# Refining a minibinder against a DUF3795 protein

The starting design was a 70-residue minibinder that laid two helices against a DUF3795 domain-containing protein from Thermotogota.

Target: MEELGFCGIDCTVCPAYQATIRNDAAMREKTAAEWTKMFGNDFEMEDIVCYGCQEREKPVFGYCDKCRVRLCALERGVLTCAECSDYVCEKLAEFYEQVPQEKARMDKRHEVFLRSQRPE

Starting design: SPLSLEEMFIEFADYMVSLKEEYDAMLEEMRERLGDDVDEDEVYDIFLELMRVKFDGENITFEEFMERRQ

Computed backbone of the complex, before any changes:
Amino acid sequence: MEELGFCGIDCTVCPAYQATIRNDAAMREKTAAEWTKMFGNDFEMEDIVCYGCQEREKPVFGYCDKCRVRLCALERGVLTCAECSDYVCEKLAEFYEQVPQEKARMDKRHEVFLRSQRPE
Amino acid sequence: SPLSLEEMFIEFADYMVSLKEEYDAMLEEMRERLGDDVDEDEVYDIFLELMRVKFDGENITFEEFMERRQ
């Protein structure tokens, strides 16, 4: 089963997530170096820790910790934003302008959720 | 200069979508080669192996990587 973030991003393909659940120090080190090059921030091996977007108690990657979509979803207690009554809110709409493929996937999930609320 | 928080979220989202597309393409190719009953957990292990090789700077395709593993 995929490990979905609240916005629909698949955490299972993330090297930080995988290095964390596998306790793979070599992968953490390589990921830190690569992300430093890609994003221009100075990441250390110790920064590469993430138990997944939906985790409430264990560490998540620092940018996930500050994500407005994630923080809202945690406060509302939804499984993903597809199960939120305000789908698609302004935060999501702005995000999906950059990643429209994710919106298409989440629209399908929202449709499934709506059907589950009204069984025939 | 470093990216703002908002710019970083956008760049990270694009990166994650790109990884997902790459993984999905690899899974589809493996299903074409090996059949529909391919173990997705094993595909995932192979995906991570390929990612580590690319992080080391090797310019290798999935097909070349799979030939090496045989």

The first helix supplied mostly hydrophobic contacts, notably to the target's Val13, Trp35, Phe39 and Tyr63. The second added salt bridges to the target's Arg22, Asp24 and Lys30. All structures and binding outcomes here were computed, not measured. Each step swapped binder residues in the incumbent, the best design so far, and was judged against it.

## Step 1: F9V

The binder's Phe9 rested against the target's Tyr63 and Cys67. Swapping it for valine was predicted to be harmless. Valine reached both partners, suggesting that this patch did not require an aromatic ring. The starting design remained the incumbent.

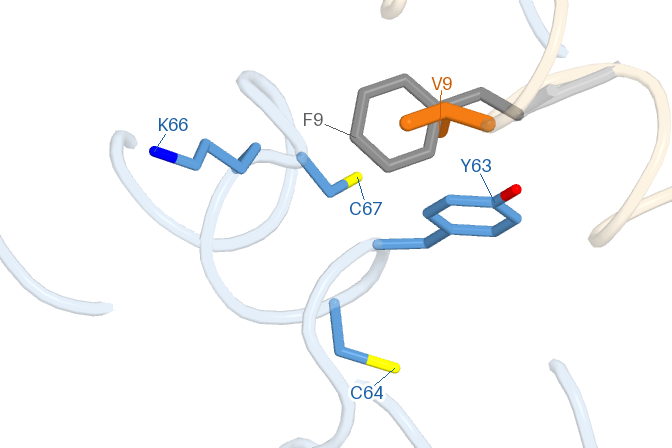
F9V beside the target's Tyr63 and Cys67, with the old side chain gray, the new one orange and target residues blue. These views use one predicted model apiece and draw its polar contacts as dashes; the description keeps to bonds found in a majority of the models.

## Step 2: F9Y

The same phenylalanine, next to Tyr63 and Cys67, became tyrosine. The modelled interface was about as good as before. Tyrosine kept Cys67 and traded Tyr63 for the target's Phe95, apparently an even exchange, and was not adopted.

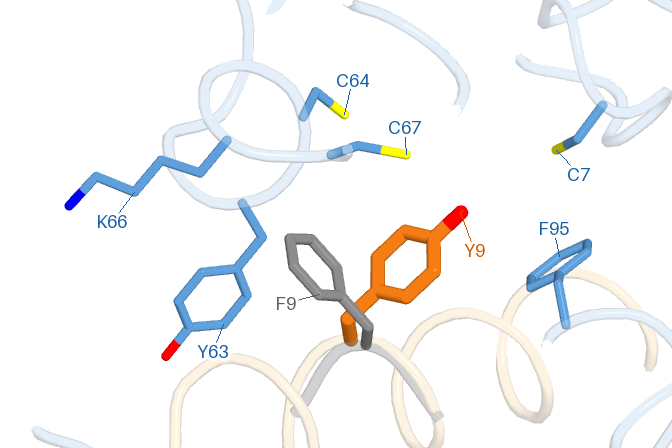
F9Y with the target's Tyr63, Cys67 and Phe95.

## Step 3: E11I

The binder's Glu11, which touched the target's Phe39, became isoleucine. Predicted affinity hardly changed, and the incumbent stood. Isoleucine also reached the target's Met38, but the binder's Tyr15 lost Phe39, perhaps cancelling the gain.

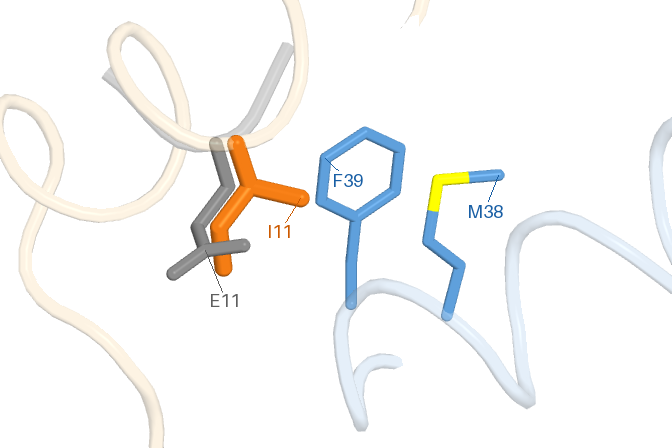
E11I with the target's Met38 and Phe39.

## Step 4: I10Q

Glutamine replaced the binder's Ile10, a neighbor of the target's Gln98. This swap was predicted to be harmless, though not worth keeping. The contact survived, and its polar partner probably had little preference for a hydrophobic side chain.

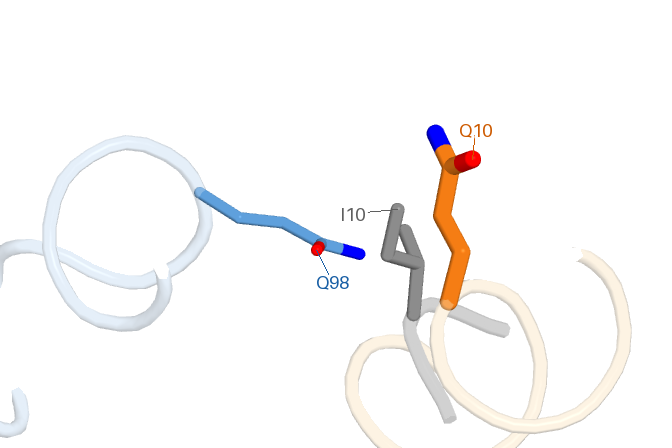
I10Q with the target's Gln98.

## Step 5: S18M and Y23K

The binder's Ser18, which had no steady target contact, became methionine, and Tyr23, lying against the target's Val13, became lysine. The modelled interface improved, making this the incumbent.

Met18 made no steady contact either, while Lys23 kept Val13. Elsewhere, the binder's Met16 reached Val13, its Glu40 hydrogen-bonded to the target's Met1 backbone, and its Asp41 paired with the target's Arg22. The benefit may have been indirect, and neither swap could be credited alone.

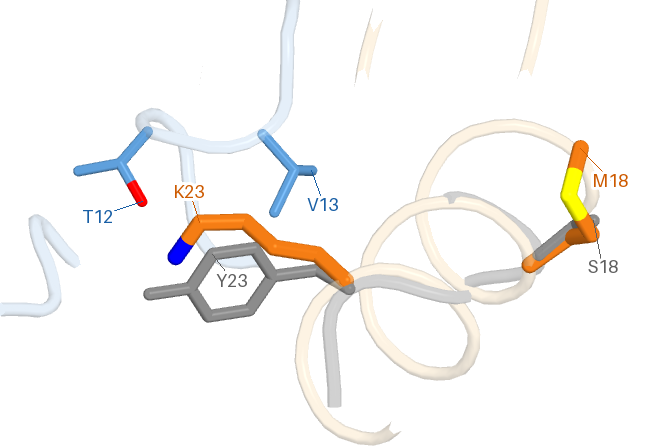
Y23K and S18M, with the target's Thr12 and Val13.

## Step 6: F55M

In the incumbent, the binder's Phe55 touched the target's Met38. Methionine here left predicted binding about level and was not retained. It lay along the target's Pro15, Lys30, Thr31 and Glu34, as Phe55 had originally, so this surface seemed to accept either nonpolar shape.

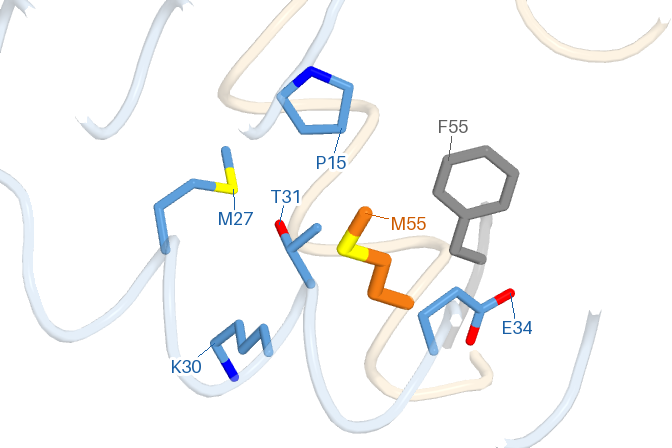
F55M near the target's Pro15, Lys30, Thr31 and Glu34, with the old binder laid onto the new pose.

## Step 7: F9P and L48V

Proline replaced the binder's Phe9, then touching the target's Tyr63, Lys66 and Cys67, and valine replaced Leu48, beside the target's Met27. The variant was a poorer predicted binder and was dropped.

The binder shifted position. Pro9 retained only Tyr63, whereas Val48 added the target's Gln18 and Arg22. Proline lacks the backbone NH needed for helical hydrogen bonding and may have distorted the first helix, although valine could have contributed.

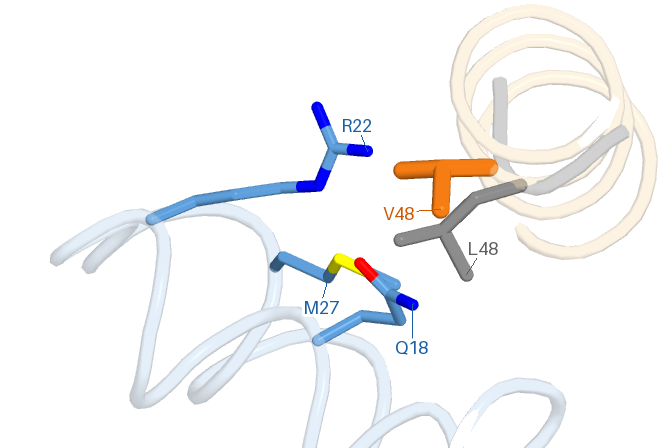
L48V near the target's Gln18, Arg22 and Met27, with the old binder laid onto the new pose.

## Step 8: L5Y and F9Y

Tyrosines replaced the binder's Leu5, which touched the target's Lys66, and Phe9, beside Tyr63, Lys66 and Cys67. The modelled interface deteriorated, so neither was kept.

Tyr5 hydrogen-bonded to the backbone of Tyr63 and Cys67, and Tyr9 reached the target's Phe95, but the contacts gained in step 5 vanished. Since F9Y had been harmless in the starting design, Tyr5 or the combined bulk was the likelier cause.

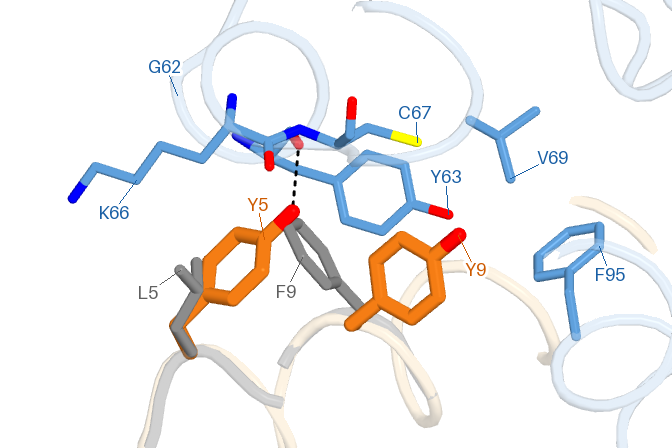
L5Y and F9Y with the target's Tyr63, Lys66, Cys67 and Phe95.

## Step 9: E40L and D41E

The binder's Glu40, hydrogen-bonded to the target's Met1 backbone, became leucine, while Asp41, salt-bridged to the target's Arg22, became glutamate. Together they were expected to reduce affinity, and the incumbent stayed.

Neither newcomer held a steady contact. Leucine's side chain cannot hydrogen-bond, and glutamate, though still negative, may have been too long for aspartate's geometry.

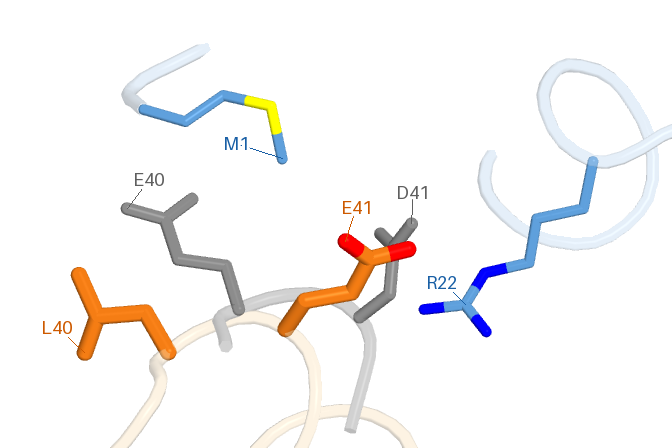
E40L and D41E with the target's Met1 and Arg22.

## Step 10: M16L and D36E

The binder's Met16, nestled against the target's Ile9, Val13 and Cys14, became leucine. Asp36, a loop residue without steady target contacts, became glutamate. The pair was predicted to be harmful and was discarded.

Leu16 lost Val13, and Glu36 found no partner. Shorter reach at position 16 was a plausible cause, though this step could not separate the swaps.

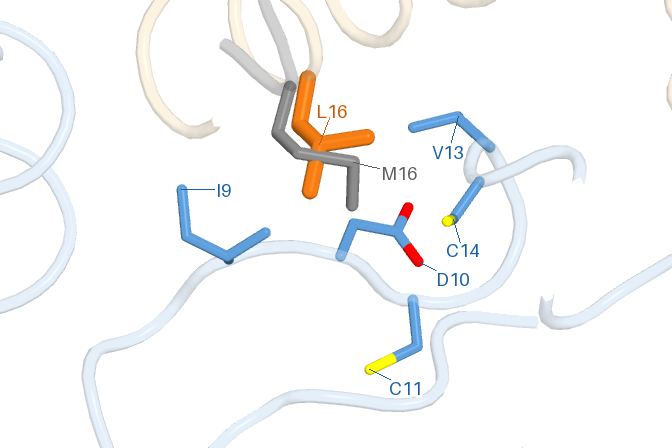
M16L with the target's Ile9, Val13 and Cys14.

## Step 11: Y15F and R52Q

The binder's Tyr15, which hydrogen-bonded to the target's Trp35 and touched Met38 and Phe39, became phenylalanine. Arg52, salt-bridged to the target's Glu34 but near its like-charged Lys30, became glutamine. A poorer predicted binder resulted, leaving the incumbent in place.

Phe15 kept its neighbors and added the target's Pro15 but lacked the hydrogen-bonding hydroxyl. Gln52 only grazed Lys30 and formed no salt bridge. Either polar loss could have mattered.

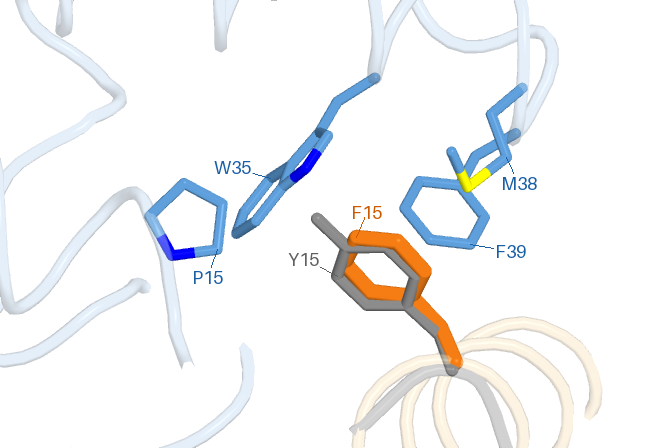
Y15F with the target's Pro15, Trp35, Met38 and Phe39.

## Step 12: I10V and L19P

Valine replaced the binder's Ile10, next to the target's Gln98, and proline replaced Leu19, against the target's Val13. The modelled interface deteriorated severely, and the variant was set aside.

No reliable binding position emerged, so contacts could not be read. Position 10 had already tolerated glutamine, which cast suspicion on proline breaking the middle of the helix.

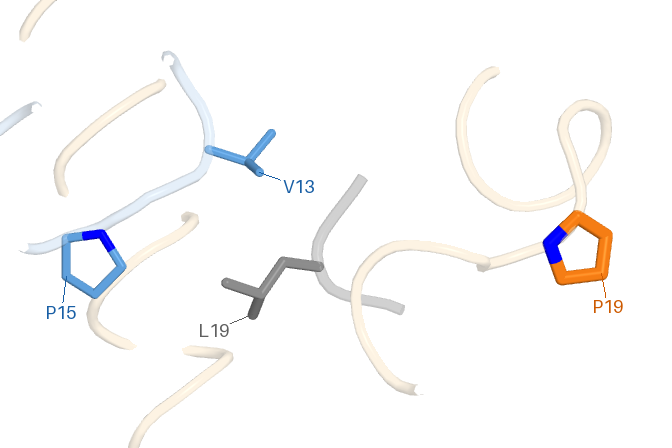
L19P near the target's Val13 and Pro15, with the variant laid onto the incumbent's pose.

## Step 13: E11A and L19F

The binder's Glu11, touching the target's Phe39, became alanine, and Leu19, touching Val13, became phenylalanine. This was a far poorer predicted binder and went no further.

Ala11 still met Phe39, but Phe19 scarcely reached Val13. The ring may have fitted badly where leucine had sat, although alanine's share was unknown.

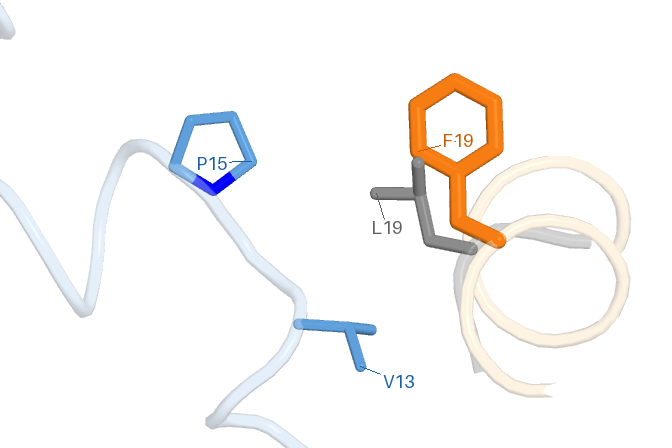
L19F with the target's Val13 and Pro15.

## Step 14: L19I and E21Q

Isoleucine took the place of Leu19 beside the target's Val13, and glutamine replaced the binder's Glu21, which hydrogen-bonded to the target's Gln101. The swaps were expected to reduce affinity greatly and were not kept.

Ile19 still touched Val13, while Gln21 merely brushed Gln101, and salt bridges to the target's Glu2 and Arg22 disappeared. Isoleucine's branch near the backbone may have disturbed the fit, but the weakened Gln101 contact offered another explanation.

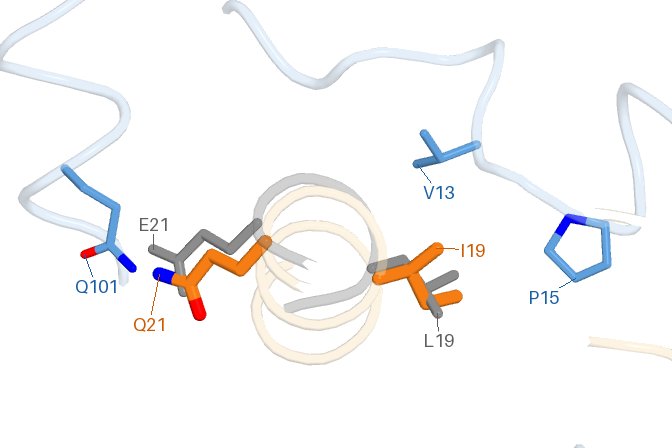
L19I and E21Q with the target's Val13, Pro15 and Gln101.

## Step 15: F12M

The binder's Phe12, set among the target's Trp35, Phe39 and Phe61, became methionine. The swap was predicted to be helpful and gave a new incumbent.

Met12 kept Trp35 and Phe39 but lost Phe61. The binder's Lys23 gained a salt bridge to the target's Asp10 and a hydrogen bond to the Met1 backbone. A flexible chain among these aromatic rings may have let the helix settle more favorably.

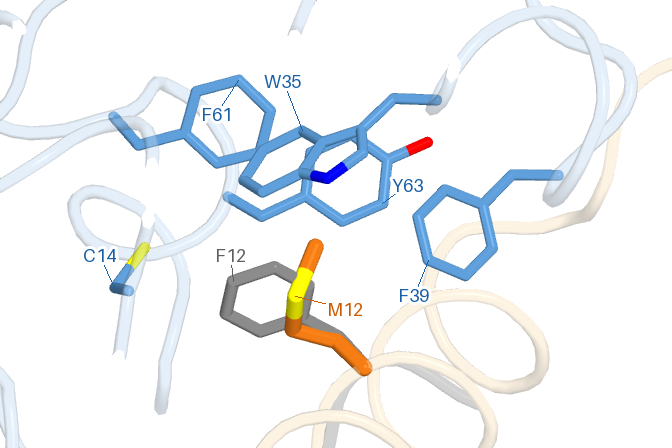
F12M with the target's Trp35, Phe39 and Phe61.

## Step 16: M16L

Leucine alone replaced the binder's Met16, which still touched the target's Ile9, Val13 and Cys14. The modelled interface deteriorated sharply, so methionine stayed.

As in step 10, leucine kept Ile9 and Cys14 but missed Val13. With no accompanying swap, the loss belonged to M16L, probably because a shorter, branched chain could not span this hydrophobic patch.

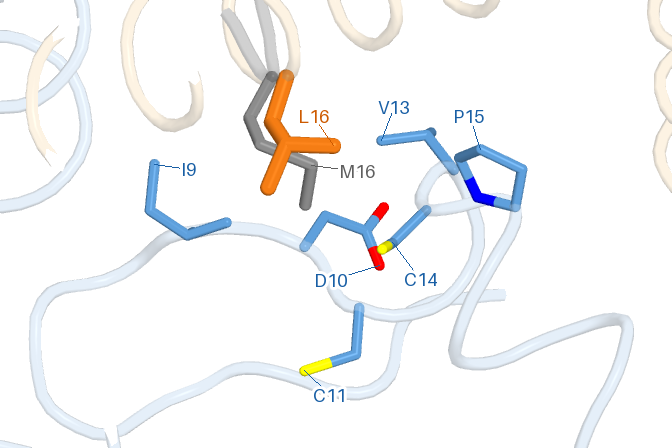
M16L with the target's Ile9, Val13 and Cys14.

## The final design

The best design came from step 15. Carrying F12M, S18M and Y23K, it was a far better predicted binder than the start, with a confidently modelled interface.

Final design: SPLSLEEMFIEMADYMVMLKEEKDAMLEEMRERLGDDVDEDEVYDIFLELMRVKFDGENITFEEFMERRQ

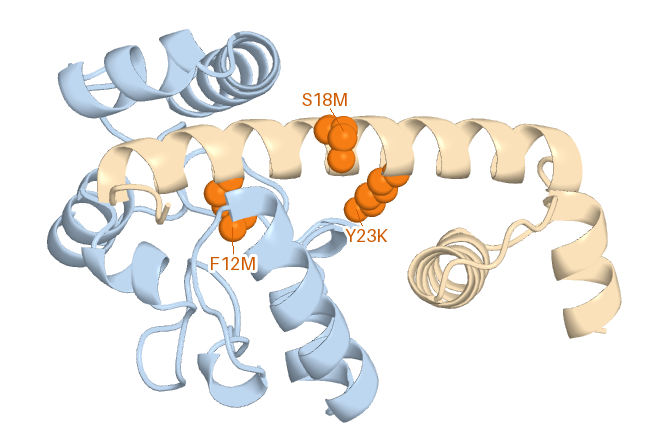
The final complex, with the target pale blue, the binder pale orange and side chains that differ from the start as orange spheres.

## What this target wants

The predictions favored a continuous hydrophobic face on the binder's first helix. The clearest preferences were for flexible methionine at position 12, against the target's Trp35 and Phe39, and at 16, spanning Ile9, Val13 and Cys14. Leucine at 19, beside Val13, also appeared important: every replacement came with a large predicted loss, though always alongside another swap.

Around this core, the models supported, less conclusively, tyrosine at 15 to hydrogen-bond with the target's Trp35, lysine at 23 to pair with its Asp10, and retaining the charged residues at 21, 40, 41 and 52. Positions 9, 10, 11 and 55 tolerated the single swaps tried.

The predictions argued against leucine at 16 and, more tentatively, against helical prolines and paired tyrosines at 5 and 9. New local contacts did not guarantee better predicted binding, since others were often lost elsewhere.